Engineer: A tryptophan sits among charged and aliphatic side chains on the strands of our target, a DUF1579 domain-containing protein. The binder is a nanobody.

Target: MTENTHTDGRHDFDFFHGHWRTRNRKLADVLDRDCTTWVEFDSTLRCEPVLGGLGNVEPFSAPAMPPSGDPLEAMTLRLFDPRTGNWRIWWISARQPGLLDDNPMEGRFNGKHGEFFAVEIINGEEVRVKWDWDDLGPQGALWEQRFSYDDGVTWHLNWSSAHTRSD

Starting binder: DVQLQASGGGSVQAGGSLRLSCVASQNISSFFVIGWYRQVPGSQRERVALIFGDLISYAGSVEGRFTISRDNAKNSIYLQMNNLKPEDSAVYYCRALVIEEYWGQGTQVTVSS

A model of the two together, with the target as the first chain:
Amino acid sequence: MTENTHTDGRHDFDFFHGHWRTRNRKLADVLDRDCTTWVEFDSTLRCEPVLGGLGNVEPFSAPAMPPSGDPLEAMTLRLFDPRTGNWRIWWISARQPGLLDDNPMEGRFNGKHGEFFAVEIINGEEVRVKWDWDDLGPQGALWEQRFSYDDGVTWHLNWSSAHTRSD
Amino acid sequence: DVQLQASGGGSVQAGGSLRLSCVASQNISSFFVIGWYRQVPGSQRERVALIFGDLISYAGSVEGRFTISRDNAKNSIYLQMNNLKPEDSAVYYCRALVIEEYWGQGTQVTVSS
């Protein structure tokens, strides 16, 4: 809360504005702690600034989204809070229509690396979630999702997205 | 299962050069992301350089001084480090993201002023 802001991070996601093609590698079902099956799939997205740069919106489309392999439309909403210096990030999925929960990922960039955290309840169990963003320059970005089942002591990668800028 | 063996660290004076090597236990030509990270005790591990398809990316603090490369015939990834500074002192880890992620054991680089 109070120790957050000596750096104005409102431009942290400027590198990601525009259109992207994404290669994904994901555990088929991240909600199943025992899942060991990995799936590769492609997605596309378009990230646009809103609110004069205090936010961005990013429609996402995947033709074959795990676990079902059905098409998915989703979007990401990112809002920057200049009072804390943090971003809050929501994922909104057509598989859960009408839902906007109150548990966004929260974090910031330090240089070209961003770290974001949330706590989820999955099958009655508290799970810590971490997102790692890497700004790889004008043509590339990397995003990774990790879960911790031991209160942040160990982290387990379960989804990686490698983005290449498209026209 | 992929094993990565990092080597080439050591001590140099500021302005010096080192070349780090990382040998993988299998063919690296199809690896998704390959790179070098570094960590100073008490700090988070930071990205130094990555190869992602045809894309090469460097941390701003090393751009122009460090060069990442690969030799697929030798299953090897290299980091050429020139004009080293004391702030480059760290344990350097190679990383491969295939489907899962794999890390080398690390190699210490120490740069004295």

Analyst: Every structure and outcome here is predicted, and none is measured. Numbering is sequential along each chain, with no antibody scheme.

Engineer: Do the binder edits Phe32→Gln, Leu55→Thr and Glu101→Tyr leave affinity intact?

Analyst: No, predicted affinity drops sharply. In the starting binder, Phe32 in CDR1 lies against target Arg23, Arg25 and Ala162, and Leu55 in CDR2 against target Gln139. Glu101 in CDR3 forms a salt bridge with target Arg146 and touches Leu157. The variant cannot be placed reliably, and no single edit can be blamed.

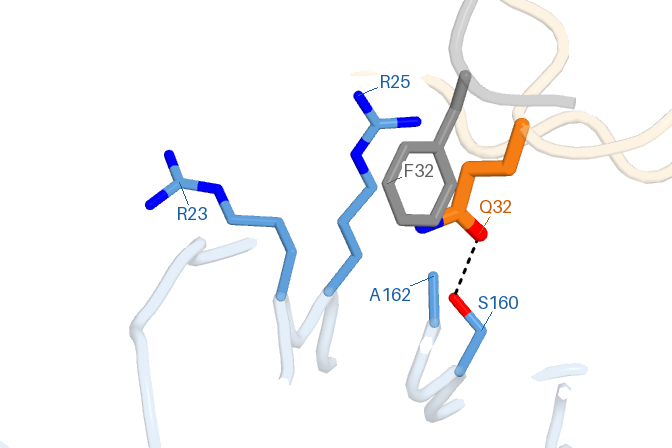
Phe32→Gln, with the old side chain gray, the new one orange, and target Arg23, Arg25 and Ala162 blue. In every panel, a dashed line is a polar contact in that particular model; a bond that most other predictions lack is treated as absent in the text.

Engineer: Consider Phe32→Tyr with Arg95→Glu. Does the pair raise, lower or preserve binding?

Analyst: It lowers predicted binding greatly. Arg95 in CDR3 pairs with target Glu144, although target Arg146 is close. A glutamate there could repel Glu144, but the variant's pose is uncertain, and the tyrosine's added hydroxyl may also matter.

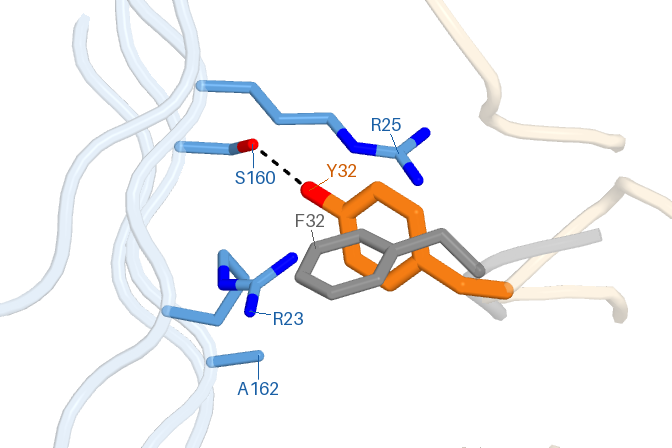
Phe32→Tyr beside target Arg23, Arg25 and Ala162.

Engineer: I'm worried Phe32→Leu, Arg95→Asn and Ile99→Val might wreck binding. Should I be?

Analyst: Yes, binding is predicted to worsen. Leu32 keeps target Arg25 and Ala162 but loses Arg23, and Asn95 finds no lasting partner. Val99 in CDR3 rests on target Arg25 and Trp38, as isoleucine does. The missing bridge to target Glu144 is a plausible cause, though it is not isolated.

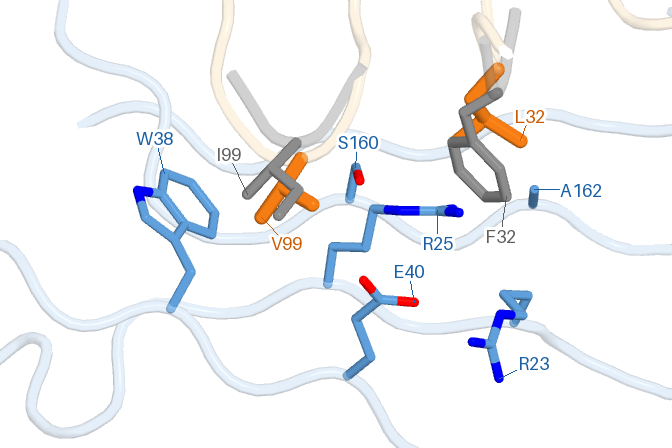
Phe32→Leu and Ile99→Val near target Arg23, Arg25, Trp38 and Ala162.

Engineer: Is Ser57→Leu tolerated without loss of affinity?

Analyst: No, the predicted loss is large. Ser57 in CDR2 sits against target Leu136 and hydrogen-bonds to its backbone. The variant has no dependable pose, but leucine lacks the hydroxyl and may be too bulky so near the target's main chain.

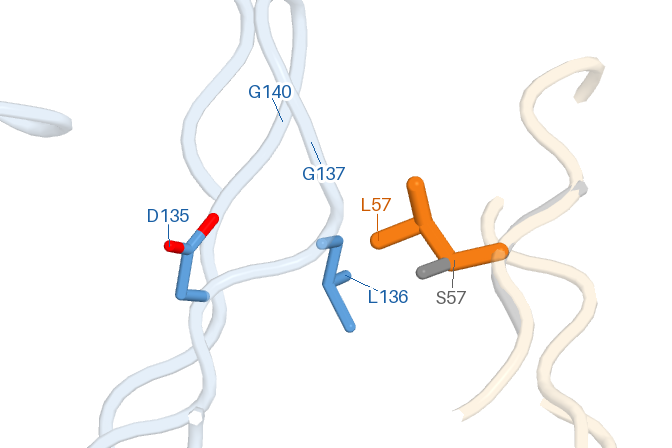
Ser57→Leu, laid onto the earlier design's pose, near target Asp135 and Leu136.

Engineer: Is the binder improved by Phe52→Val with Leu55→Trp?

Analyst: It appears not; modelled binding worsens. Phe52 in CDR2 covers target Leu136, Ala162 and His163, whereas valine only grazes the first two. Trp55 spreads over target Leu136, Gln139 and Gly140, but the binder's framework Arg47 loses its salt bridge to target Asp134. The added contact seemingly fails to offset the losses.

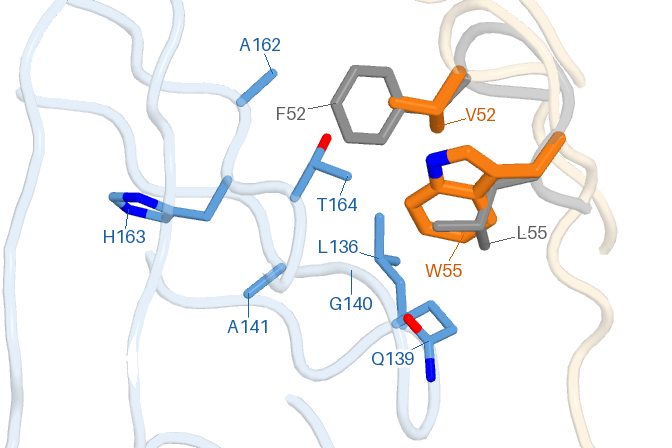
Phe52→Val and Leu55→Trp among target Leu136, Gln139, Ala162 and His163.

Engineer: Does Leu97→Val leave affinity intact?

Analyst: No, computed affinity falls steeply. Leu97 in CDR3 only brushes target Leu142, Glu144, Leu157 and Ser160, and the variant's placement is unclear. Such light contacts don't explain the size of the loss. A shorter, beta-branched side chain might alter the loop's shape.

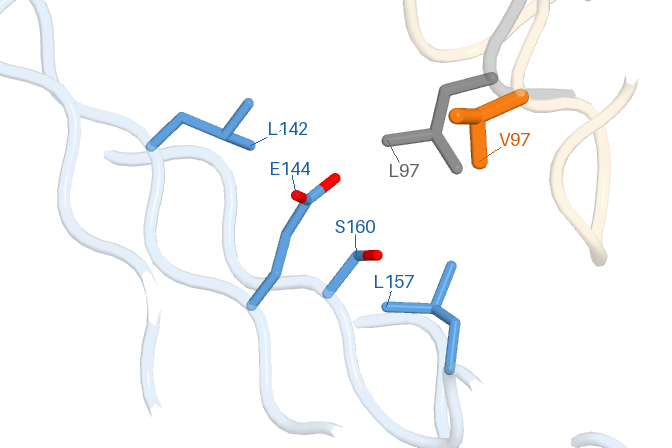
Leu97→Val facing target Leu142, Glu144, Leu157 and Ser160.

Engineer: Consider Phe32→Leu, Leu55→Val and Ser57→Pro. Do they raise, lower or preserve binding?

Analyst: They lower it in the prediction, so the starting binder remains the working design. No trustworthy pose emerges. The side chains facing target Arg25 and Gln139 shrink, while proline removes the serine hydroxyl and constrains the backbone. Any of these could contribute.

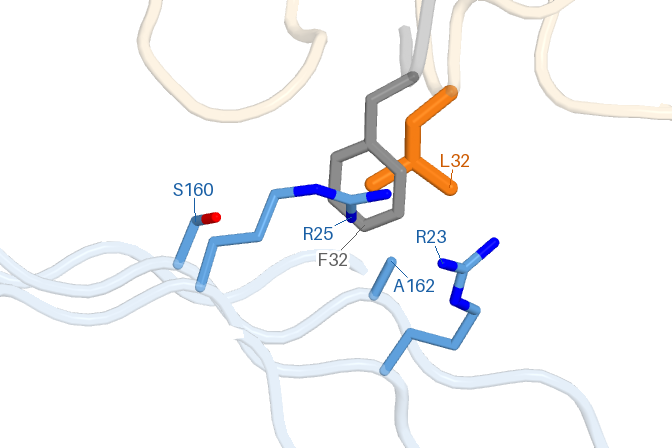
Phe32→Leu next to target Arg23, Arg25 and Ala162.

Engineer: Should I worry that Gly53→Arg with Ile99→Leu might wreck binding?

Analyst: No, the pair is predicted to enhance it, and both edits enter the working design. Gly53 in CDR2 has no steady contact, whereas arginine reaches target Thr164 with a hydrogen bond. Leu99 keeps target Arg25 and Trp38 and adds Glu40. Elsewhere, binder Phe52 trades target His163 for Leu142, and binder Glu100 loses its hydrogen bond to target Trp38. Either edit could be responsible for the gain.

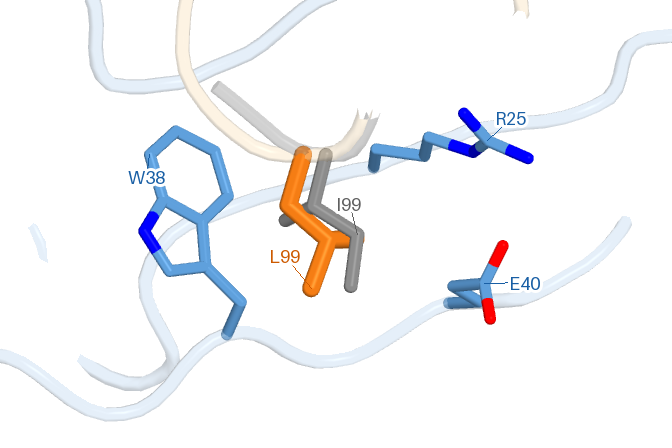
Ile99→Leu beside target Arg25, Trp38 and Glu40.

Engineer: Is Phe32→Glu tolerated without loss of affinity?

Analyst: Yes, and predicted affinity even improves, so the edit is kept. Glutamate gives up the ring's contact with target Arg23, stays against Arg25 and Ala162, and forms a salt bridge with Arg25. Binder Glu100 also regains its hydrogen bond to target Trp38. A complementary charge seems to suit this basic patch better than an aromatic ring.

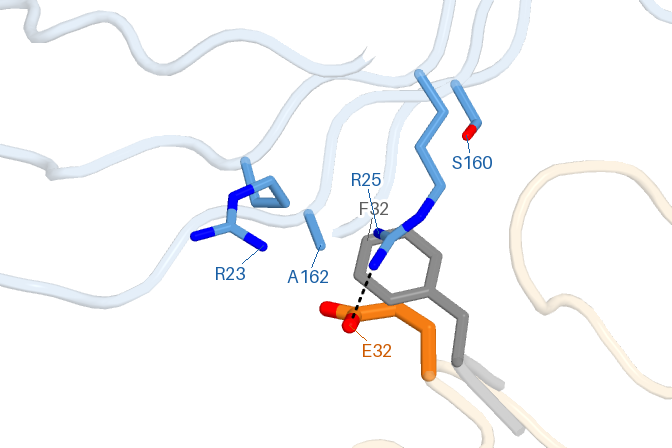
Phe32→Glu beside target Arg23, Arg25 and Ala162.

Engineer: Is the working design improved by Glu32→Leu?

Analyst: It appears not; computed binding is far worse. Leucine still lies against target Arg25 and Ala162 but cannot form the salt bridge. With those contacts retained, the charge is probably what makes glutamate valuable here.

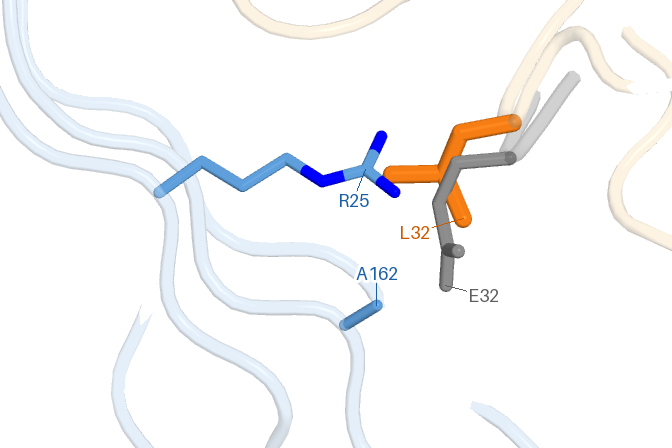
Glu32→Leu beside target Arg25 and Ala162.

Engineer: Do Ile56→Lys and Val98→Lys leave affinity intact?

Analyst: Yes, predicted affinity is about the same, and the working design stays as it is. Position 56 in CDR2 only skims target Leu136 with either residue. Position 98 in CDR3 hydrogen-bonds to target Arg25 through its own backbone, which may explain why the side chain can change. Binder Glu100 loses its hydrogen bond to target Trp38 with no evident net cost.

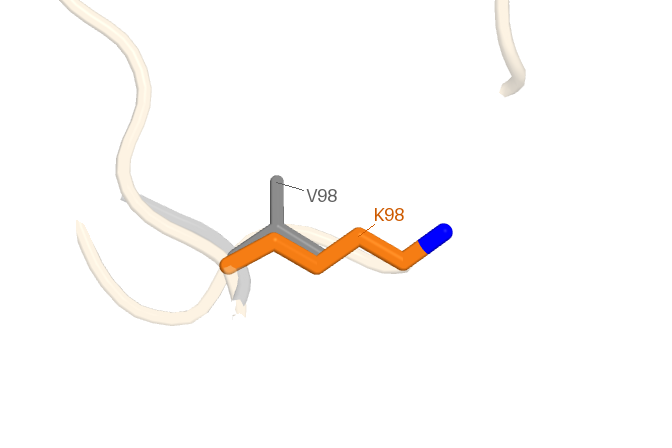
Val98→Lys, with no target residue close enough to be drawn.

Engineer: Consider Glu32→Asn, Leu99→Gln and Glu101→Asp. Does binding rise, fall or hold?

Analyst: It is predicted to fall a long way. The variant has no reliable pose, so the reasons are inferred. Asn32 lacks the charge for target Arg25, Gln99 brings a polar group toward target Trp38, and Asp101 may be too short to reach target Arg146. Their effects cannot be separated.

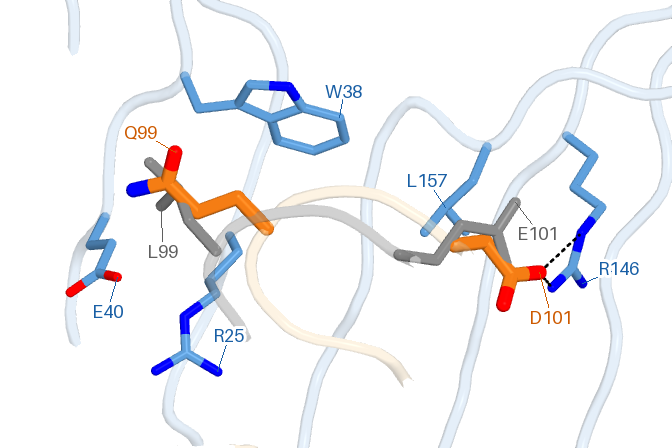
Leu99→Gln and Glu101→Asp near target Arg25, Trp38, Arg146 and Leu157.

Engineer: I'm worried Ile56→Lys, Ser57→Thr and Val98→Lys might wreck binding. Should I be?

Analyst: No, binding is expected to improve, and all three join the working design. At this stage Ser57 simply rests on target Leu136. Threonine keeps that contact and hydrogen-bonds to the backbone of target Asp135, while binder Arg47 gains a hydrogen bond to the backbone of target Lys112. The lysines keep the old contacts and change little as a pair, so threonine probably supplies the gain, perhaps because its methyl steadies the hydroxyl.

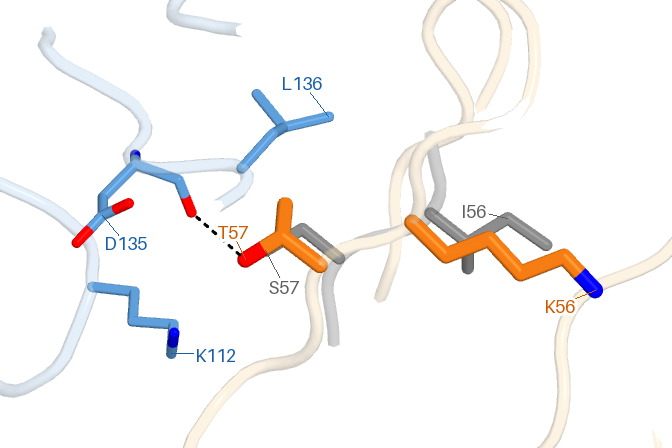
Ser57→Thr and Ile56→Lys near target Lys112, Asp135 and Leu136.

Engineer: Are Leu55→Phe and Leu97→Phe tolerated without loss of affinity?

Analyst: No, modelled affinity drops heavily. Leu55 now lies against target Leu136 and Gln139, while Leu97 lightly touches target Glu144, Leu157 and Ser160. Either ring might crowd the interface, but the variant's position is too uncertain to tell.

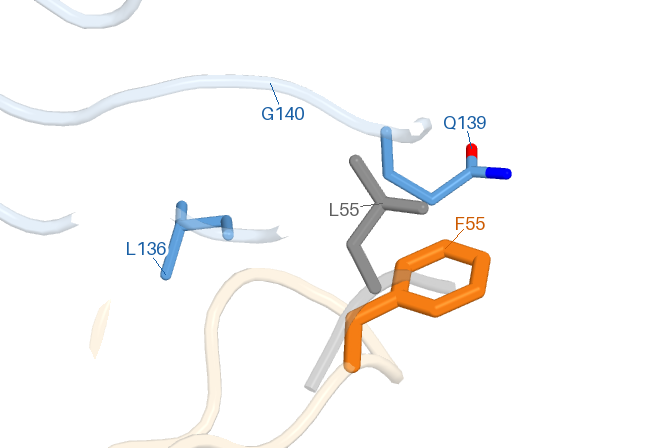
Leu55→Phe beside target Leu136, Gln139 and Gly140.

Engineer: Is the binder improved by Thr57→Met, Arg95→Tyr and Leu97→Gln?

Analyst: It appears not; predicted binding is much weaker. Met57 touches target Asp134 and Leu136 but loses the hydrogen bond to Asp135. Tyr95 gives up the bridge to target Glu144 and scarcely reaches Arg146. Gln97 gains a hydrogen bond to target Ser160, and binder Arg47 a salt bridge to target Asp132, but these apparently cannot compensate.

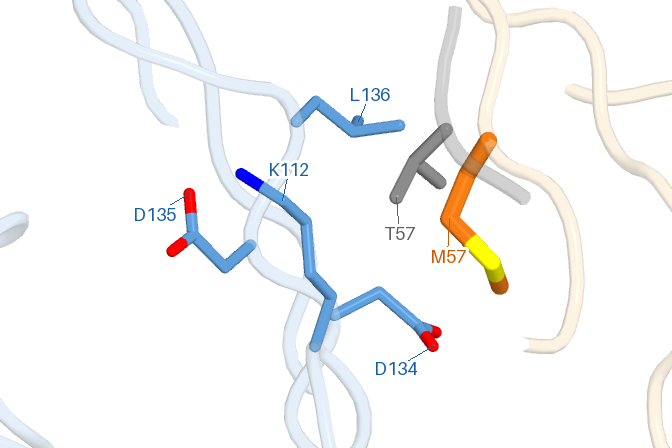
Thr57→Met near target Lys112, Asp134, Asp135 and Leu136.

Engineer: Do Phe52→Tyr and Glu101→Gln leave affinity intact?

Analyst: No, computed affinity drops sharply, and the bound arrangement is unresolved. Phe52 sits against target Leu142, Ala162 and His163, where a hydroxyl may be hard to accommodate. Gln101 removes a like charge near target Glu144, but also the charge that pairs with Arg146. Either edit could cause the loss.

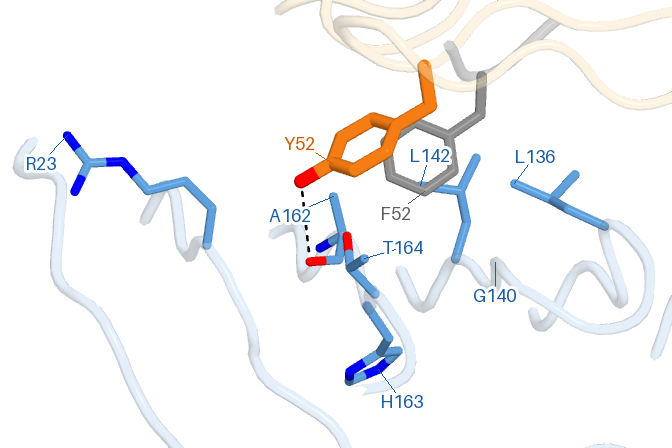
Phe52→Tyr among target Leu136, Leu142, Ala162 and His163.

Engineer: Which design comes out best overall?

Analyst: The one carrying Phe32→Glu, Gly53→Arg, Ile56→Lys, Ser57→Thr, Val98→Lys and Ile99→Leu. It is predicted to bind far better than the start, with a confidently modelled interface.

Final binder: DVQLQASGGGSVQAGGSLRLSCVASQNISSFEVIGWYRQVPGSQRERVALIFRDLKTYAGSVEGRFTISRDNAKNSIYLQMNNLKPEDSAVYYCRALKLEEYWGQGTQVTVSS

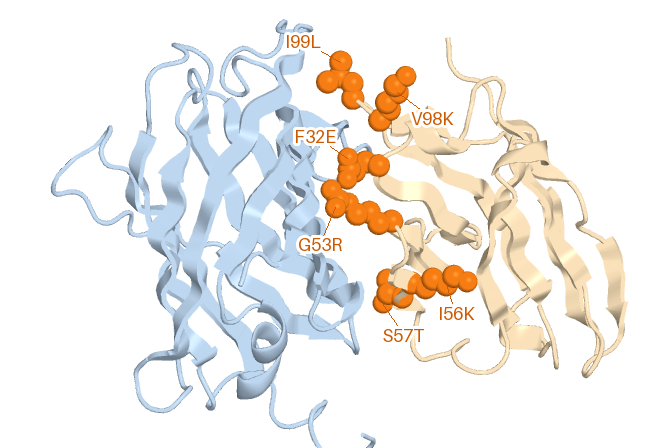
The whole final complex, with the target pale blue, the binder pale orange, and side chains that differ from the start as orange spheres.

Engineer: What does this target want from a binder?

Analyst: The predictions favor matched charges: binder Glu32 with target Arg25, binder Arg95 with target Glu144, binder Glu101 with target Arg146, and binder Arg47 with target Asp134. Only the first is supported by single edits.

They also favor hydrophobic side chains, with Phe52 on target Leu142, Ala162 and His163, Leu55 on target Leu136 and Gln139, and Leu99 beside target Trp38. Binder position 57 does best with a small hydroxyl-bearing residue, preferably threonine, and position 97 with leucine despite its light contacts. Lysines are tolerated at binder positions 56 and 98. The role of Arg53 is uncertain, since its hydrogen bond is absent from the final interface.

The clearest things to avoid in the binder are leucine at 32 or 57 and valine at 97. Variants that disturb Arg95, Glu101, Phe52 or Leu55 are also predicted to bind worse, though always alongside other edits.